# Stepwise replacements in an antibody Fv against a Yersinia fimbrial protein

The starting design was an antibody Fv modelled across the strands and loops of a Yersinia fimbrial protein.

Target: MMIRGIKRYAGVSLLFLSMALPPEAGAATSDTATIEVTLINNQPTCSLGFNGSNAASLNYDLGVISDGRKTHAPFTVDITCQGNTPVKTALKAKNQNGSLVAGNDIMVLPIDGNAGSSGPLLWLENNGKSVMLTGNDTDAFCIQTGINNSCHLSPVTEVSTSDPRGQISATIRFDVVYPA

Starting design: VH: EVKLHQSGAELVNPGASVKISCKAPGYETPSYYMEWVKQRPGHGLEWIGEINTYSGRTNYNEKFKDKATFTADTSSNTAYMQLSSLTSDDSAVYYCAKLRDHYWGQGTTVTVSS VL: DIELTQSPSSMYASLGERVTITCKASQDIDEVLNWFQQKPGKSPKTLIYHAKFLFDGVPSRFSGSGSGQDYSLIISSLEFEDMGIYYCLQGVETPLTFGGGTKLELK

Computed backbone of the complex, before any changes:
């Protein structure tokens, strides 16, 4: 997942940077985010796609991220299985480029290559519950049985005035799990 | 069962401050946010704000940003809300909640005497 | 801020009646909506989360539906213990906001 957004801190960009000591980075920044996902399917009876397509990747642009916590519009991961026999499927997700915190469901993202201390934060929710980003089969979510299974995932961001400004990107890998 | 335990009722003078505590168990709360909610008779429920007990980050409802201050002590798994410059409009029941975990505190009644 | 408008603000209903309470948001909230029940002198309790999922231990006569801006809580057959005040809450963005509440009383 690559997140892109412009942090708009009322007063911070306008007040602090124009009055500061050494040449601080200019107040004009653009923050963007994108989700990049790859497919691994060890049992080719089903295929993954995004938002109703057969695309093997999705670039989800979060746009400008405001201060505070926001749940963004969902995307779907679609599992399409061959034939008329329902298949039991689940998804697992793995953080590729951020740092996992606490319950291994939240990413702390670097901004423009600079390590952040405590944010910005990003996680994904499925039906109102955060998903683990460990890649472990035991952390799989969205267990469904059907010919066409669809998992709705909502990105959630939290940004504070103390977070560095710049471009944010996250990369998350989804894999199909076939539970017994 | 996991429960949130709040400090007891407060009877205070106008202009004073109170600090309400909310103790969570430290082992079975998968969400980071402690929410604070105000309830006055006839006014329903109002979200005051939240604190991320992992990072210390806060999100306040603008209506309450000059009234409420949140802190947390991770070593004791306790969140706090301080209410300052109390007036009669601050008389209410105050709840802590972990809304993503579906847990609520029992409520703390604050009464501001006139 | 996202405004939630609950309807009705109060109602009377008979035992066994089907009851519907609505919650309209001022913008699309992507089903990030919870329903709570509050009995007198008690804390709110979750009934429904994420618009349609029944919380553990809540009787199956409760259900939730909706999408976009329009959401409903349904009690299929009212029981005496269902009296109280019902609230919706959007959790999509801060500040989080509640509906005005619906007081449900026995006819």

Numbering runs sequentially along each chain. Heavy-chain E35 and E50 formed salt bridges with target R69, while CDR-L3 hydrogen-bonded to the target backbone at R69 and T71. CDR-H1 and CDR-H2 reached the target's V101–I106 loop and E158.

All structures and binding outcomes here are in silico predictions, not measurements. Each step was compared with the template, the best design so far, and only predicted gains were carried forward.

## Step 1

Heavy-chain N52R was combined with light-chain E93Q/T94E. N52 had hydrogen-bonded to target E158, E93 had paired with target K70, and T94 had held the target's R69 backbone. The result was a large predicted loss, with no reliable pose. Three charges changed at once, so no single cause could be assigned.

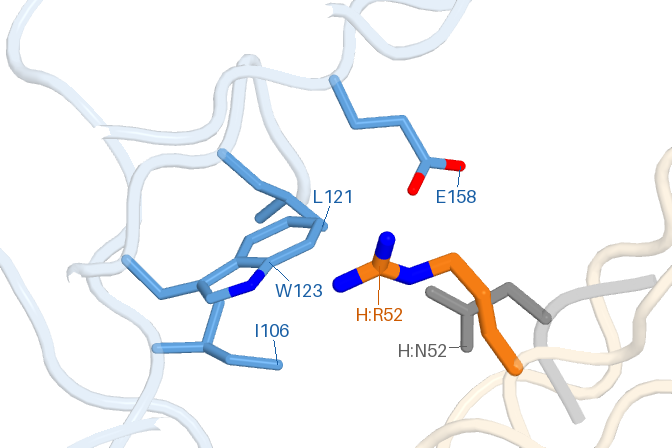
Heavy-chain N52R near target W123 and E158, with the old side chain gray, the new one orange and target residues blue. Dashes in these pictures mark polar contacts in a single prediction; a bond that most other predictions lack is treated as absent in the text.

## Step 2

Light-chain F53N replaced a CDR-L2 ring that lay against target N127. Predicted binding was essentially unchanged. N53 only grazed N127, and light-chain D30 and H50 lost their packing, suggesting that these contacts contributed little.

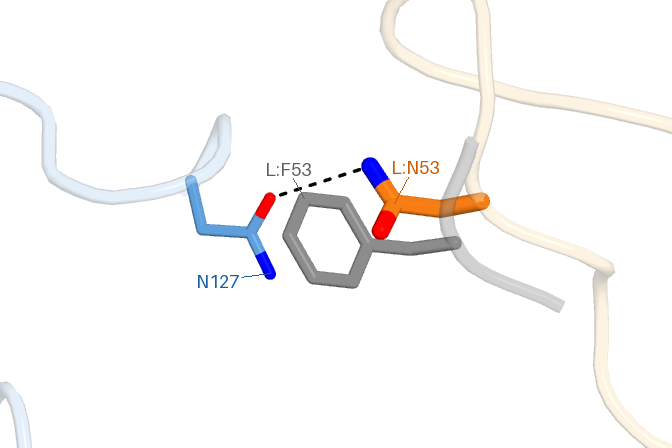
Light-chain F53N beside target N127.

## Step 3

Heavy-chain L99R put a charge at a CDR-H3 position without steady target contact. The modelled interaction became much weaker. No dependable pose emerged, and the earlier contacts did not explain why.

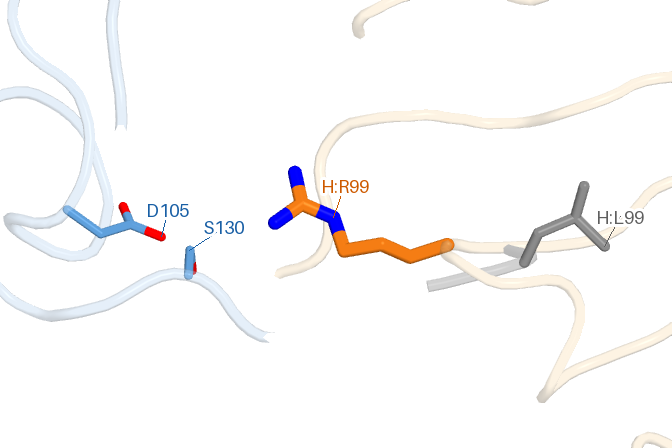
Heavy-chain L99R laid onto the template's pose, with target D105 and S130.

## Step 4

Heavy-chain R57V accompanied light-chain F53L/G91L/L96K. R57 had formed a salt bridge with target D163 and touched S118, L121 and E158. F53 had contacted target N127, while G91 and L96 skimmed target R69. This variant was a far poorer predicted binder and could not be placed confidently. Removing R57's reach and charge may have contributed.

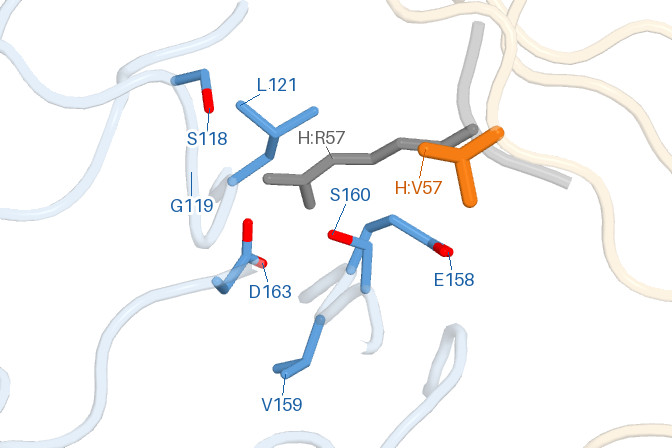
Heavy-chain R57V near target L121, E158 and D163.

## Step 5

Light-chain V92A trimmed a CDR-L3 residue that packed against and hydrogen-bonded to target T71. A predicted gain followed, making this the template. A92 kept the backbone-to-backbone bond, and heavy-chain R100 gained packing against target E125. The position apparently needed its backbone more than its bulk.

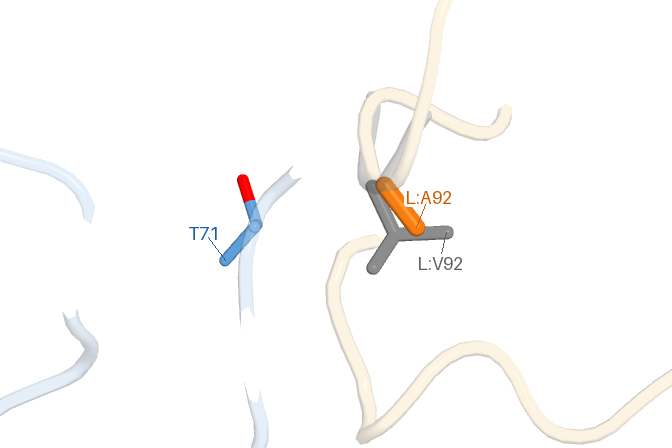
Light-chain V92A beside target T71.

## Step 6

Heavy-chain Y32F/E50Y/Y54R was paired with light-chain G91Q. On the target, Y32 had touched G103, D105 and I106, E50 had paired with R69, Y54 had covered V101 and A102, and G91 had grazed R69 and T71. The modelled interaction held level. F32 retained only I106, Y50 packed against R69 and E158, and R54 bonded to the A102 backbone. New contacts may have offset the lost salt bridge.

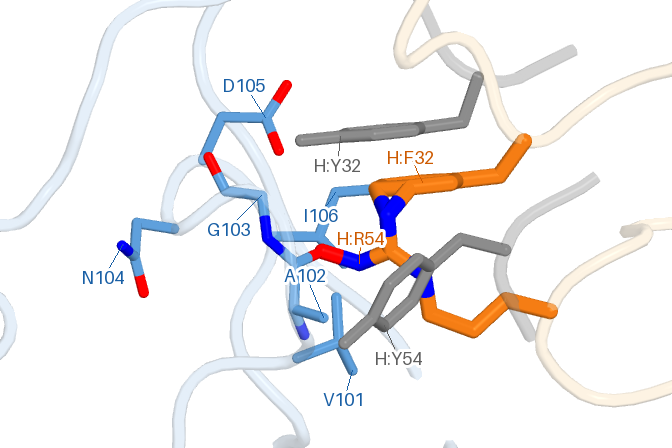
Heavy-chain Y32F/Y54R along target V101–I106.

## Step 7

Light-chain E93Y replaced the glutamate resting against target K70. The predicted loss was large, leaving no credible pose. An acidic side chain probably suited the neighboring lysine better than a bulky, neutral ring.

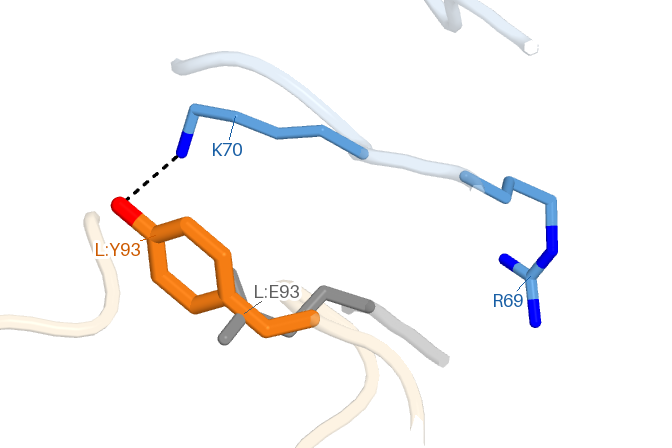
Light-chain E93Y near target R69 and K70.

## Step 8

Heavy-chain T29N altered a CDR-H1 position that made no consistent contact. The variant was a better predicted binder and became the template. N29 hydrogen-bonded to target D105 and S130. Heavy-chain P30 and S31 also engaged the target's A102–D105 stretch, although Y32 and Y33 lost some contacts. The amide likely helped seat CDR-H1 on this polar surface.

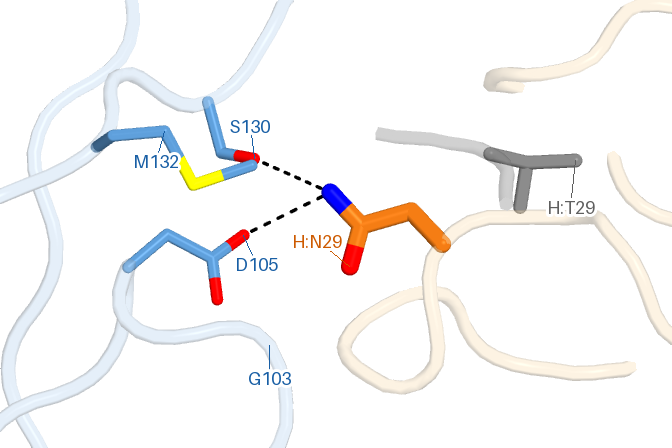
Heavy-chain T29N near target D105 and S130.

## Step 9

Heavy-chain Y33N/E35D/R100Y was combined with light-chain Y49D in the framework. Y33 had contacted target R69 and E158, E35 and R100 had paired with target R69 and E125 respectively, and Y49 had lain against target K129. Binding was predicted to be far weaker, and the pose was uncertain. Shortening the residues around R69 while removing R100's charge plausibly disrupted the center of the interface.

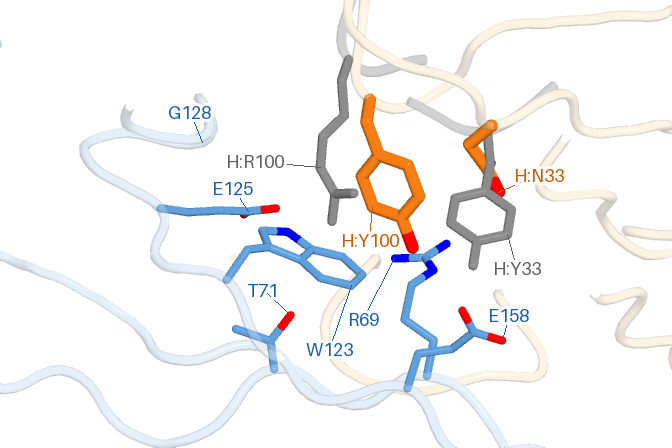
Heavy-chain R100Y/Y33N laid onto the template's pose, with target R69, E125 and E158.

## Step 10

Heavy-chain N52L/R57K accompanied light-chain G91L. N52 now lacked steady contact, R57 formed salt bridges with target E158 and D163, and G91 brushed target R69 and T71. A large predicted loss resulted, without a trustworthy pose. Lysine preserved the charge, and the contacts offered no clear explanation.

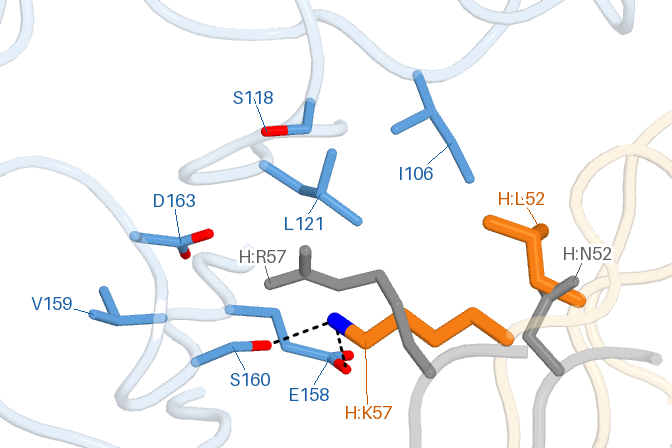
Heavy-chain R57K/N52L near target I106, E158 and D163.

## Step 11

Heavy-chain Y54I was joined by light-chain D30Y/G91L. Y54 no longer touched the target consistently, D30 lay against target A73 and P74, and G91 grazed target R69 and T71. The modelled interaction grew stronger, and all three entered the template. Y30 extended its packing to target H72, while I54 and L91 added no firm contact and heavy-chain N29 lost its bond to target D105. A ring may suit the H72–P74 loop, though its effect was not isolated.

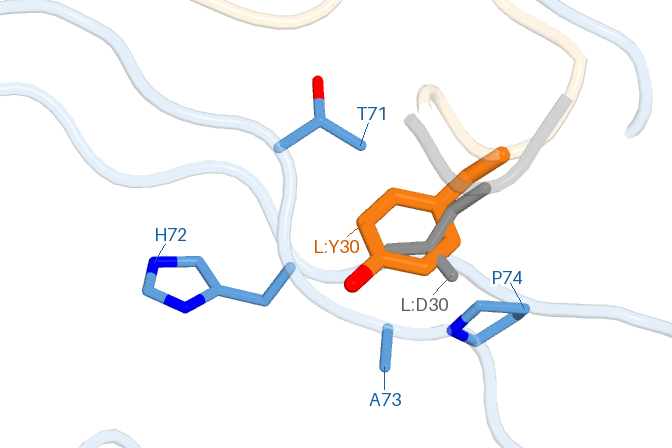
Light-chain D30Y beside target T71–P74.

## Step 12

Heavy-chain Y32Q was tested with light-chain E93K/T94Q. On the target, Y32 had contacted A102, D105 and I106, E93 had touched K70, and T94 had gripped R69. This was a poorer predicted binder. Q94 preserved the backbone bonds, but Q32 disengaged, K93 left K70, and heavy-chain E35 lost its salt bridge to R69. Repulsion between K93 and the target's basic pair may have contributed.

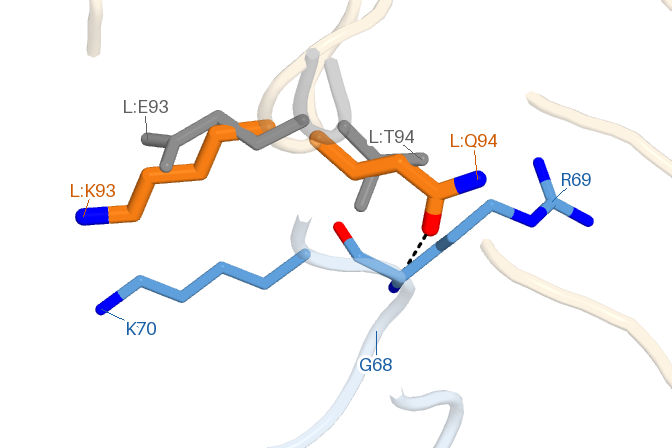
Light-chain T94Q/E93K near target R69 and K70.

## Step 13

Heavy-chain P30N/M34I/L99R changed three residues of which only P30 touched the target, brushing D105. There was no appreciable predicted change. N30 and I34 made no steady contact. R99 formed a salt bridge with target E125 but lay against the like-charged target R69, effects that may have cancelled.

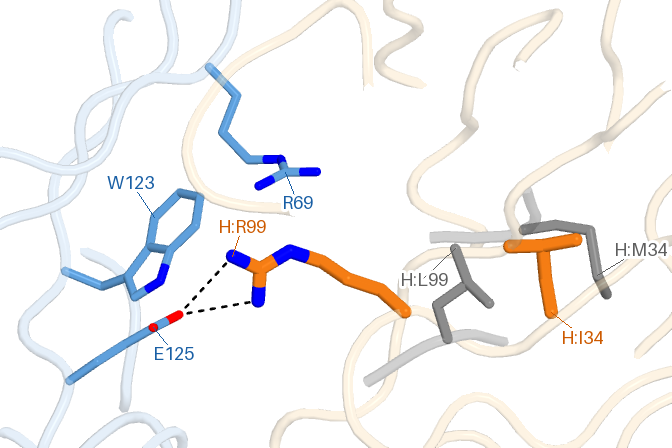
Heavy-chain L99R/M34I near target R69, W123 and E125.

## Step 14

Heavy-chain N52L/R57K/L99R was combined with light-chain F53N. N52 and L99 had lacked steady contacts, R57 had paired with target E158 and D163, and F53 had rested on target N127. The combination gave a predicted gain and became the template. L52 packed against target I106, and K57 kept the D163 salt bridge while bonding to target G119 and S160. R99 paired with target E125, and N53 hydrogen-bonded to N127. Each replacement had appeared in a neutral or losing step, so their value evidently depended on the surrounding sequence.

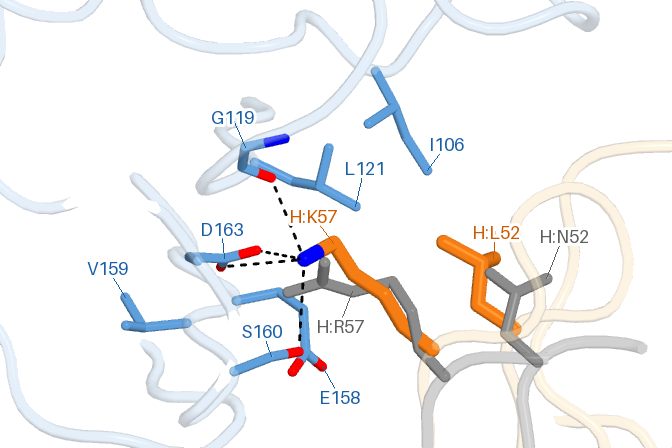
Heavy-chain R57K/N52L near target I106, G119, S160 and D163.

## Step 15

Heavy-chain K57L accompanied light-chain Y30V/L91Q/T94W. K57 had paired with target D163, Y30 had covered target T71–P74, and L91 and T94 had hydrogen-bonded to target R69. The modelled interaction weakened sharply, and no pose was well defined. Losing both the charge and the ring was a possible cause, as was crowding by W94.

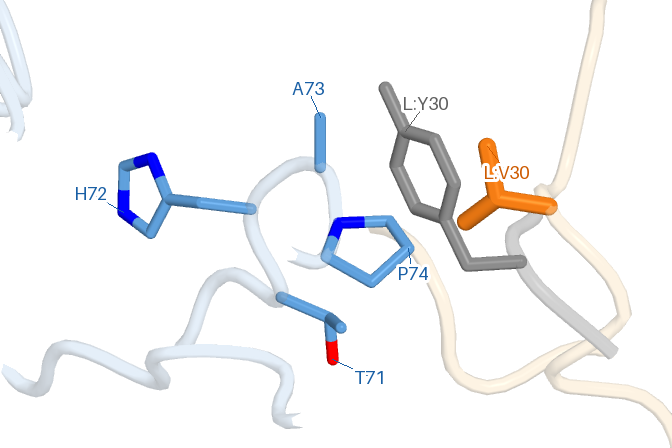
Light-chain Y30V laid onto the template's pose, with target T71–P74.

## Step 16

Heavy-chain R99K/R100H was paired with light-chain N53H/T94H. R99 and R100 had formed salt bridges with target E125 and D105 respectively, while N53 and T94 had bonded to target N127 and R69. The variant was a much poorer predicted binder, with an unresolved pose. Mostly neutral histidine probably could not substitute for R100, but no replacement was isolated.

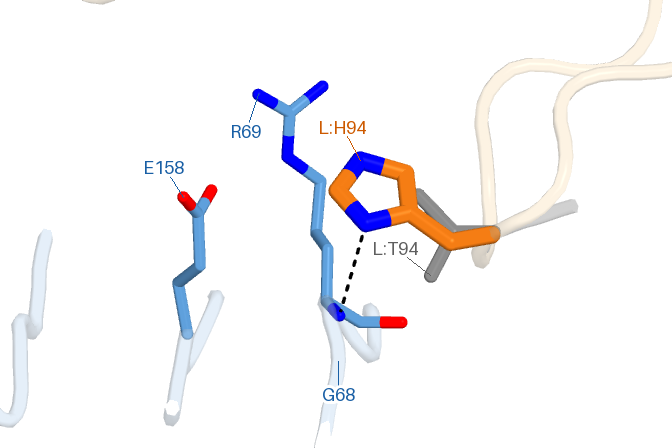
Light-chain T94H near target G68, R69 and E158.

## Final design

The step 14 design was the best overall, a far better predicted binder than the start, with a confidently modelled interface. It carried heavy-chain T29N/N52L/Y54I/R57K/L99R and light-chain D30Y/F53N/G91L/V92A.

Final sequence: VH: EVKLHQSGAELVNPGASVKISCKAPGYENPSYYMEWVKQRPGHGLEWIGEILTISGKTNYNEKFKDKATFTADTSSNTAYMQLSSLTSDDSAVYYCAKRRDHYWGQGTTVTVSS VL: DIELTQSPSSMYASLGERVTITCKASQDIYEVLNWFQQKPGKSPKTLIYHAKNLFDGVPSRFSGSGSGQDYSLIISSLEFEDMGIYYCLQLAETPLTFGGGTKLELK

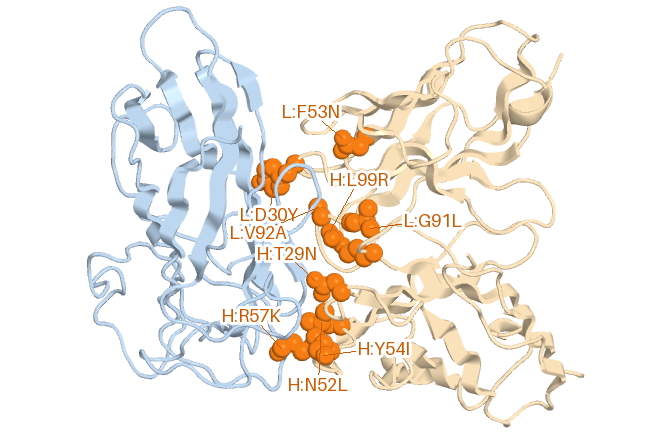
The final complex, with the target pale blue, the binder pale orange and side chains differing from the start as orange spheres.

## What the target favors

The predictions favored surrounding target R69 with heavy-chain Y33 and the acidic E35 and E50, although E50 was exchangeable in one combination. CDR-L3 held the target's R69–T71 strand largely through its backbone, with a small residue favored at light-chain 92 and glutamate at 93, beside target K70.

Basic residues at heavy-chain 57, 99 and 100 matched target D163, E125 and D105. Aliphatic residues at heavy-chain 52 and 54 covered target I106, V101 and A102, and light-chain Y30 covered target T71–P74. Asparagines at heavy-chain 29 and light-chain 53 bonded to target G103 and N127.

The predictions argued against replacing light-chain E93. Every variant that removed the charge at heavy-chain 57 or 100, or replaced light-chain T94, was also a predicted loss, though always alongside other replacements. Only V92A and T29N gave predicted gains alone, so the other retained replacements were supported only in combination.